The target is a two-component system response regulator from Verrucomicrobiota.

Target sequence: MTNARILIVEDEAITVSALKRELASLGYEVAATASTTDEALNAVELHKPDLVLMDITLAGNLNGIVGAVAIRGNYHVPVVFLTAHADDQTMEHAVAAGAFGYVLKPFSGAGLKAAIETALHKHQTEIEIRRASDPASRNCEPRDQRHGTQA

Starting minibinder sequence: SEEEETARVVYQLRVLAKLVKEQNVERLTLKHLMRVLENKREEYRDNPLINKHVQIAMDEVRRKLRELQ

Predicted structure:
């Protein structure tokens, strides 16, 4: 997954600029940016990213968590949260939203890469398990190099 | 197990309803959440406890959508 396409959801311009630089240096593509959950939903539909990096706190409240529920439930795109704080209540809400990981701010390139790659691998595993559980997909077809589709 | 999945899904729905009630959730996001909840209602149609909490969350989303009109 050396060119994963990432959506950034963050309302602080300095943080967006830093993320763009780090993601580019790590070999990822920034498919789009959004500063609100409504913008993020439109961007997911339009740009079809492989992963969403989303600030838990948008405009001073926990809209990132609500946005992640909407994105995961409708588009099945993994969400990794960005957060300045890792208090117990916020983490409980993020787990309830089905987050694929977290990155603390300020972030490092290594930490960002590890979180993204872990989330992408976890998401791919979920896809493979769901396909294996579908009776229609358990036939004995010959294998080829085709990639699974996102559901 | 089925009991563990039920507890997890109920917890997720309770958190969602709480956040919708407490946060200023935007209109398109609320509409997408309604679609998620409608899908959950159908997915778990034979689970009365899950469906009770789906309905509670849907009622909260509907209330918020009315406030934005």
């Amino acid at each position: 997954m050396t060119n994963a396409r990432i959506l950034i959801v963050e309302d602080e311009a300095i943080t967006v600029s830093a993320l763009k630089r780090e993601l580019a240096s790590l070999g990822y593509e920034v498919a789009a940016t959004a500063s609100t959950t409504d913008e993020a939903l439109n961007a997911v539909e339009l740009h079809k990213p492989d992963l969403v990096l989303m600030d838990i706190t948008l405009a001073g409240n926990l809209n990132g968590i609500v946005g992640a529920v909407a994105i995961r439930g409708n588009y099945h795109v993994p969400v990794v949260f960005l957060t300045a704080h890792a208090d117990d209540q916020t983490m409980e809400h993020a787990v309830a939203a089905g987050a694929f990981g977290y990155v603390l701010k300020p972030f490092s390139g290594a930490g960002l890469k590890a979180a993204i790659e872990t989330a992408l691998h976890k998401h791919q595993t979920e896809i493979e398990i769901r396909r294996a559980s579908d009776p229609a997909s358990r036939n004995c077809e010959p294998r080829d190099q085709r990639h699974g589709t996102q559901a | 197990s089925e009991e563990e999945e039920t507890a997890r899904v109920v917890y997720q729905l309770r958190v969602l309803a709480k956040l919708v009630k407490e946060q200023n959730v935007e209109r398109l996001t609320l509409k997408h959440l309604m679609r998620v909840l409608e899908n959950k209602r159908e997915e778990y149609r034979d689970n009365p406890l899950i469906n009770k909490h789906v309905q509670i969350a849907m009622d909260e989303v509907r209330r918020k959508l009315r406030e934005l009109q």

All structures here, and all judgments of whether a mutation helps, harms or preserves binding, are computed rather than measured.

## Mutant 1: H32->L

Is H32->L worth pursuing for binding? No, it is predicted to bind far worse than the starting sequence, which remains the working design. In the binder's second helix, H32 lies against the target's L41, N74 and Y75 and hydrogen-bonds to Y75. Leucine keeps the L41 and N74 contacts, including a hydrogen bond from its backbone, but loses Y75 entirely. Nearby, binder T29 gains target V66, while binder L33 loses target A70. Histidine's polar ring probably supplies something that a greasy side chain cannot.

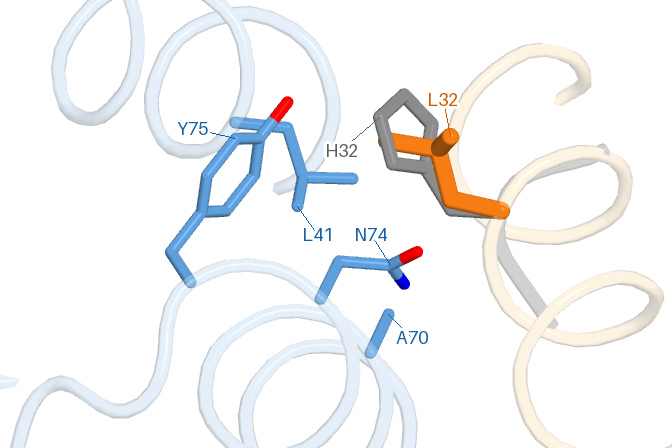
H32->L, with the old side chain gray, the new one orange, and target residues L41, A70, N74 and Y75 blue. In every panel, a dashed line is a polar contact in that particular model; some don't hold up in repeat predictions, and the text doesn't count them.

## Mutant 2: E26->F

Does E26->F improve or worsen binding? It worsens predicted binding greatly. From the binder's loop, E26 hydrogen-bonds to target T37 and to the backbone of T37 and D38. Phenylalanine still rests on target T36 and D38 but makes none of these bonds, and binder L19 loses contact with target L62. The bonds appear to outweigh any repulsion between glutamate and the nearby D38.

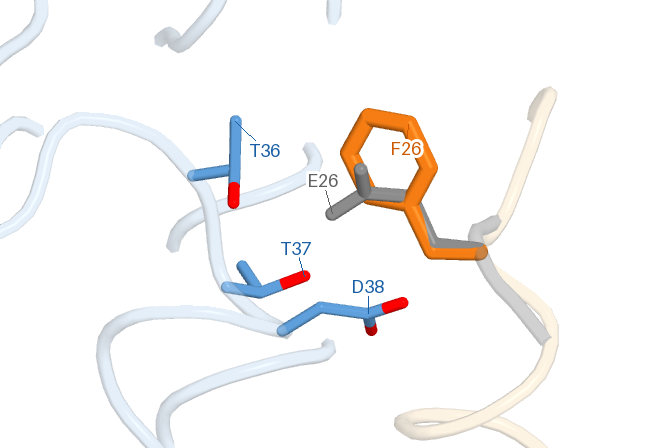
E26->F beside target T36, T37 and D38.

## Mutant 3: V25->I

Relative to the working design, would V25->I be expected to raise or lower binding? Lower it, most likely. Either residue at this binder loop position sits against target V66. With isoleucine, binder T29 gains packing against target T37, while binder Y11 loses target A96. The extra carbon may disturb a close fit.

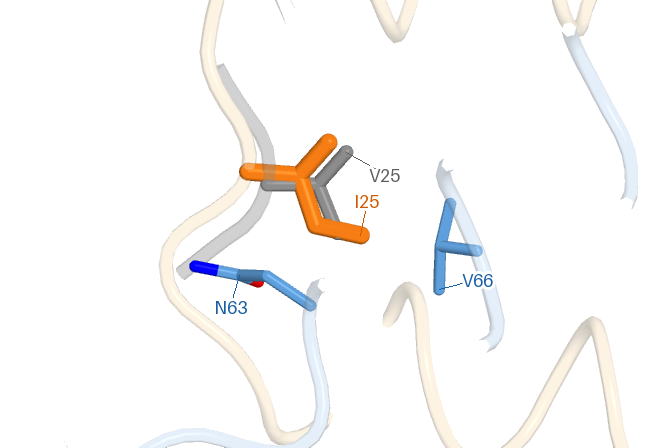
V25->I near target N63 and V66.

## Mutant 4: T29->M

Is T29->M a mutation worth keeping? No, predicted binding is far weaker. T29, in the binder's second helix, hydrogen-bonds to target T37 and D38 and touches L41. The mutant cannot be placed reliably on the target, so its contacts are unknown. Methionine is longer and has no hydroxyl, which probably suits this polar spot poorly.

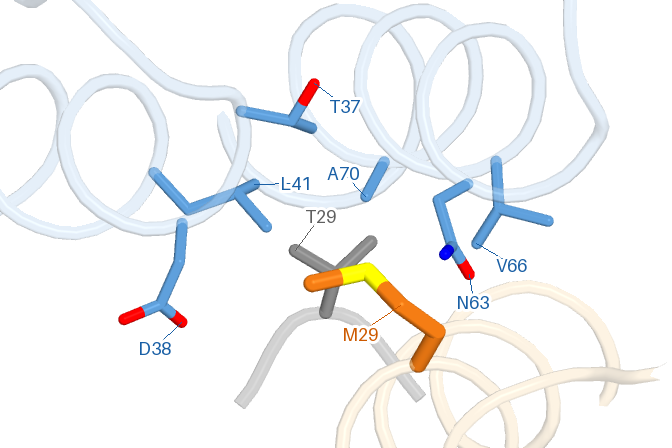
T29->M among target T37, D38, L41, N63, V66 and A70.

## Mutant 5: E26->V

Does E26->V help or harm binding? It harms it severely in the prediction, and no dependable bound arrangement emerges. Like phenylalanine, valine has no side-chain atoms able to reproduce glutamate's hydrogen bonds at target T37 and D38. Both a large and a small hydrophobic replacement fare badly, which suggests that this loop position needs polar chemistry.

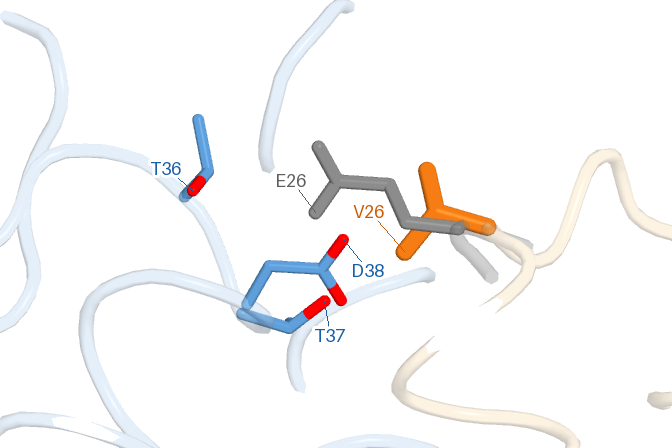
E26->V with target T36, T37 and D38.

## Mutant 6: V15->H

Would V15->H be expected to raise or lower binding? Lower it, most likely by a wide margin. V15, in the binder's first helix, nestles against target H93 and A96. The mutant's position on the target is uncertain, but a larger, polar ring may fit badly where a compact hydrocarbon sits in the working design.

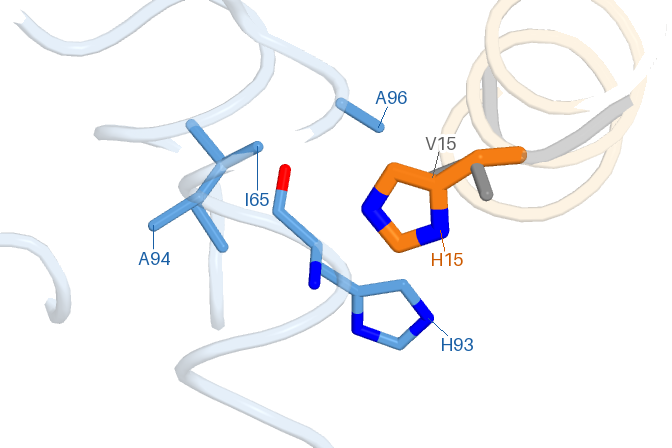
V15->H laid onto the earlier design's pose, with target I65, H93, A94 and A96.

## Mutant 7: H32->G

Is the H32->G mutant worth pursuing? No, its computed binding is far worse, with no trustworthy placement on the target. Glycine removes the side chain that meets target L41, N74 and Y75, and it can also loosen a helix. Taken with the leucine result, this points to a specific role for the binder's histidine.

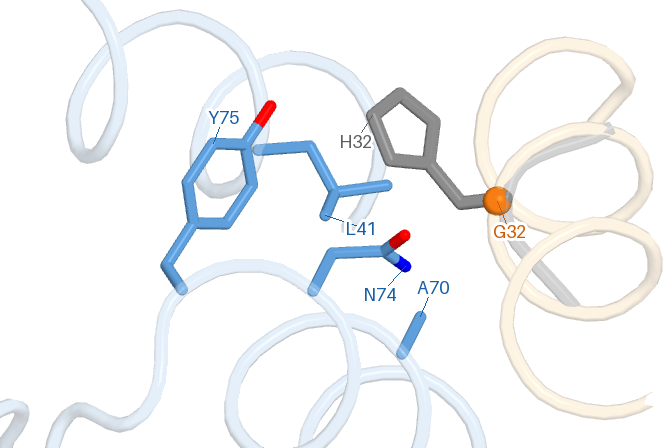
H32->G facing target L41, A70, N74 and Y75.

## Mutant 8: Q23->N

Does Q23->N improve or worsen binding? It improves predicted binding, and this mutant becomes the working design. Q23, in the binder's loop, touches target L62 and hydrogen-bonds to its backbone. Asparagine keeps both interactions and adds contact with target N61. It carries the same amide on a side chain one carbon shorter, which may let it settle more snugly against this stretch of the target.

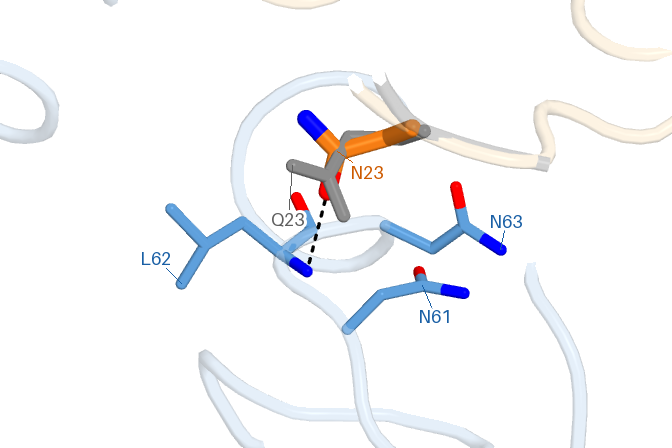
Q23->N alongside target N61, L62 and N63.

## Mutant 9: L28->P

Compared with the working design, should L28->P raise or lower binding? It is expected to lower it sharply. Early in the binder's second helix, L28 contacts target D38 and L41, and its backbone hydrogen-bonds to D38. Proline, which has no backbone NH to donate, retains only the packing against D38. Binder E26 also loses its bond to the backbone of target T37, so the damage probably extends across this polar network.

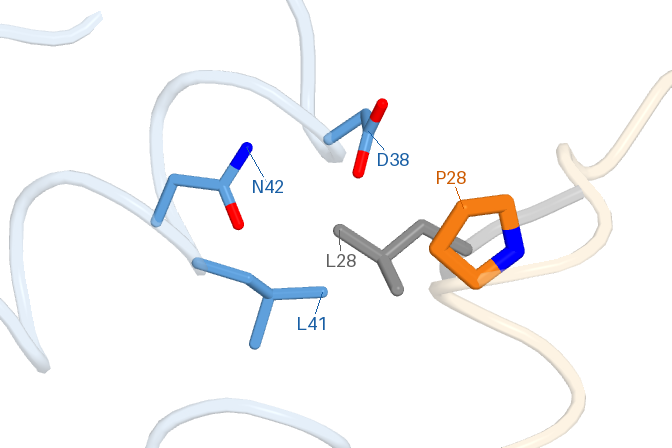
L28->P near target D38, L41 and N42.

## Mutant 10: V25->Y

Is V25->Y worth carrying forward? No, it is modelled as binding far worse. Tyrosine keeps valine's contact with target V66 and also reaches N63. However, binder N23 loses both its packing and its hydrogen bond at target L62, and binder V15 loses target H93. As with isoleucine, extra bulk here seems to cost contacts elsewhere.

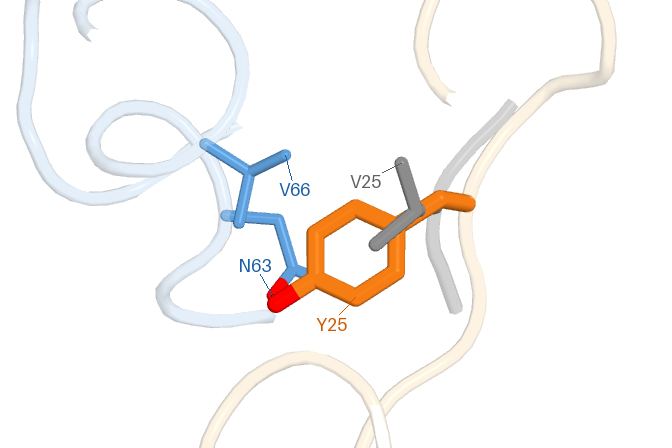
V25->Y beside target N63 and V66.

## Mutant 11: N24->K

Does N24->K strengthen or weaken binding? It strengthens predicted binding and joins Q23->N in the working design. Before and after the mutation, this binder loop residue hydrogen-bonds to target N63 through its own backbone. Lysine adds a positive charge but finds no new partner, so the contacts do not explain the gain.

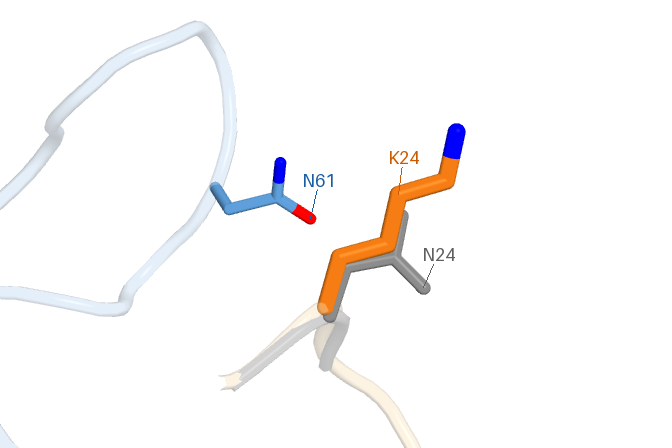
N24->K with target N61.

## Mutant 12: Q12->K

Would Q12->K be expected to raise or lower binding? Neither; it would likely leave binding about the same, so the working design keeps glutamine. Q12, in the binder's first helix, touches target A96 and, in the working design, hydrogen-bonds to its backbone. Lysine keeps the touch without the bond, and binder Y11 loses A96. These lost interactions seem to contribute little.

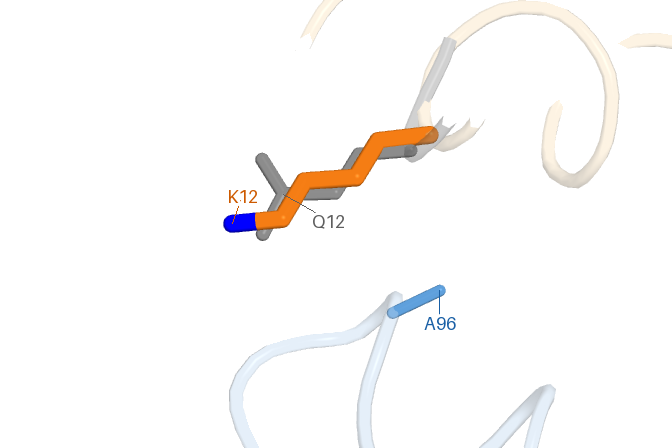
Q12->K next to target A96.

## Mutant 13: K24->Q

Is K24->Q worth pursuing? No, predicted binding falls steeply, and the bound arrangement becomes uncertain. Binder K24 meets target N63 through a backbone hydrogen bond that glutamine could in principle also make. The contacts leave it unclear why glutamine fares so badly where the similar asparagine is tolerated.

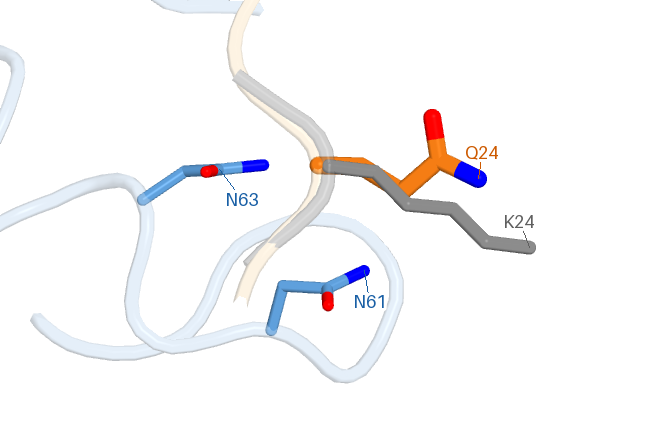
K24->Q laid onto the earlier design's pose, with target N61 and N63.

## Mutant 14: N51->Q

Does N51->Q improve or worsen binding? Neither; it looks neutral in the prediction and is not adopted. Position 51 lies in the binder's third helix, where neither residue makes lasting contact with the target. That probably explains why exchanging one amide for another matters so little.

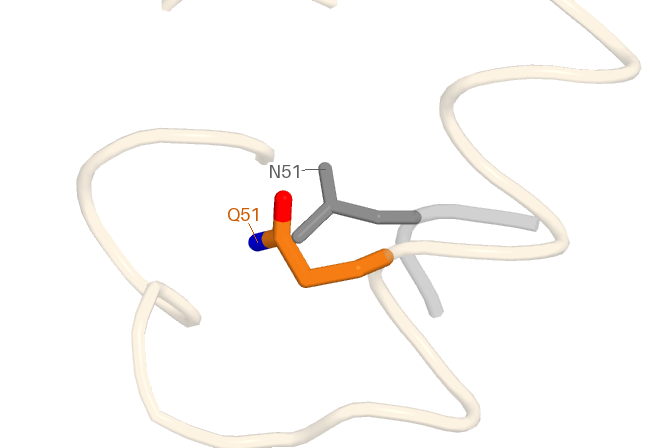
N51->Q, with no target residue close enough to draw.

## Mutant 15: V15->A

Relative to the working design, would V15->A raise or lower binding? It is expected to lower it. Binder V15 rests on target H93 and A96, whereas alanine only grazes A96. Binder Y11 trades its A96 contact for a hydrogen bond to target E92, and binder T29 gains target V66, apparently without making up the loss. Alanine seems too small here, and histidine too large or too polar.

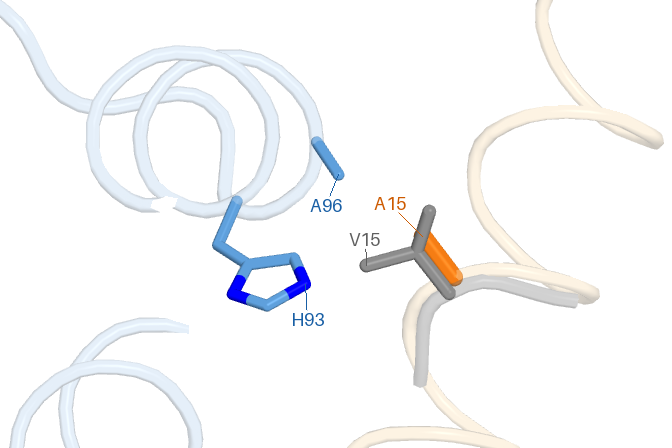
V15->A opposite target H93 and A96.

## Mutant 16: L33->S

Is L33->S worth keeping? No, it is predicted to bind far worse, and where it would sit on the target is unclear. L33, in the binder's second helix, covers the target's V66, V69 and A70. A small, polar serine is probably a poor match for this hydrophobic patch.

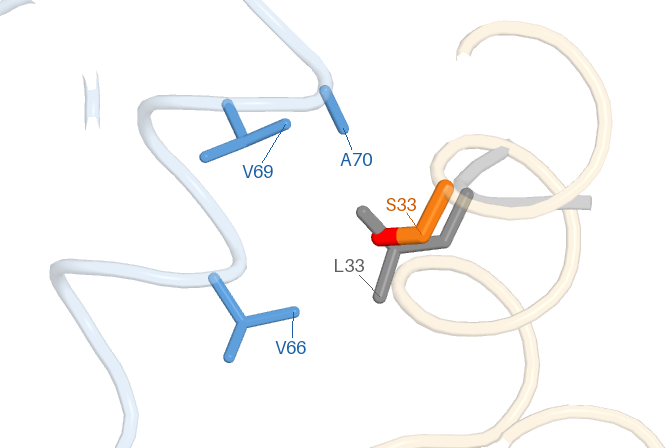
L33->S with target V66, V69 and A70.

## Mutant 17: R35->N

Does R35->N help or harm binding? It does great harm to computed binding. R35, in the binder's second helix, hydrogen-bonds to target N74 in the starting design but only brushes it in the working design. Asparagine makes no consistent contact. So small a loss does not explain the drop, though asparagine's weaker tendency to form helices might contribute.

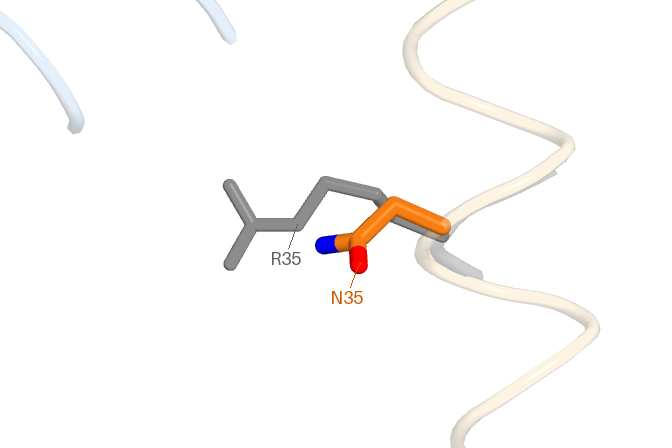
R35->N, with the old binder laid onto the new pose and no target residue near enough to draw.

## Mutant 18: L16->A

Would L16->A be expected to raise or lower binding? Lower it, most likely by a lot. L16, in the binder's first helix, presses against target V69, while alanine only skims V66. The binder shifts on the target, and its L33 loses contact with target V66, V69 and A70. The two leucines may therefore work together to seat both helices.

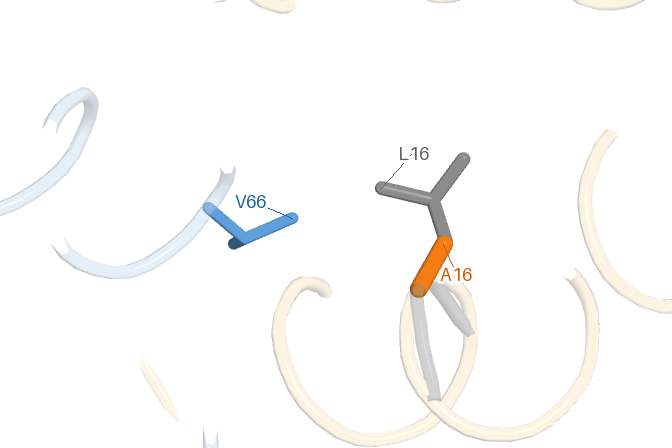
L16->A near target V66, with the old binder laid onto the new pose.

## What this target wants

The best design overall is Q23->N/N24->K, which is predicted to bind far better than the starting design and has a confidently modelled interface.

Final sequence: SEEEETARVVYQLRVLAKLVKENKVERLTLKHLMRVLENKREEYRDNPLINKHVQIAMDEVRRKLRELQ

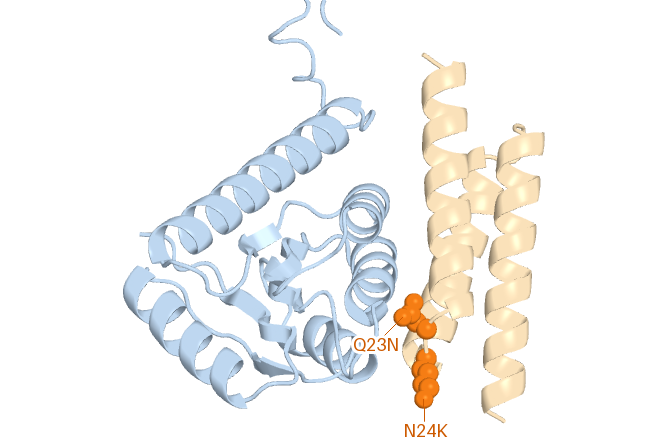
The whole final complex, with the target pale blue, the binder pale orange, and the changed side chains, N23 and K24, as orange spheres.

The predictions favor a hydrophobic center, with binder L16, L19, V25 and L33 covering the target's L62, I65, V66, V69 and A70. Leucine is preferred to the small replacements tried at 16 and 33, and valine to the larger ones at 25. Valine also does best of the residues tried at binder position 15, against target H93 and A96.

Around this center, they favor specific hydrogen bonds: binder E26, T29 and the backbone of L28 with target T37 or D38, and binder H32 with target N74 and Y75. In the binder's loop, they favor a short amide at 23, beside target N61 and L62, and lysine at 24. The preferences for K24 and R35 are not explained by direct contacts.

The predictions argue against hydrophobic replacements at binder positions 26, 29 and 32, glycine at 32, proline at 28, glutamine at 24, extra bulk at 25, and shrinking the side chains at 15, 16 or 33. Binder positions 12 and 51 each accept the one mutation tried, with no predicted gain.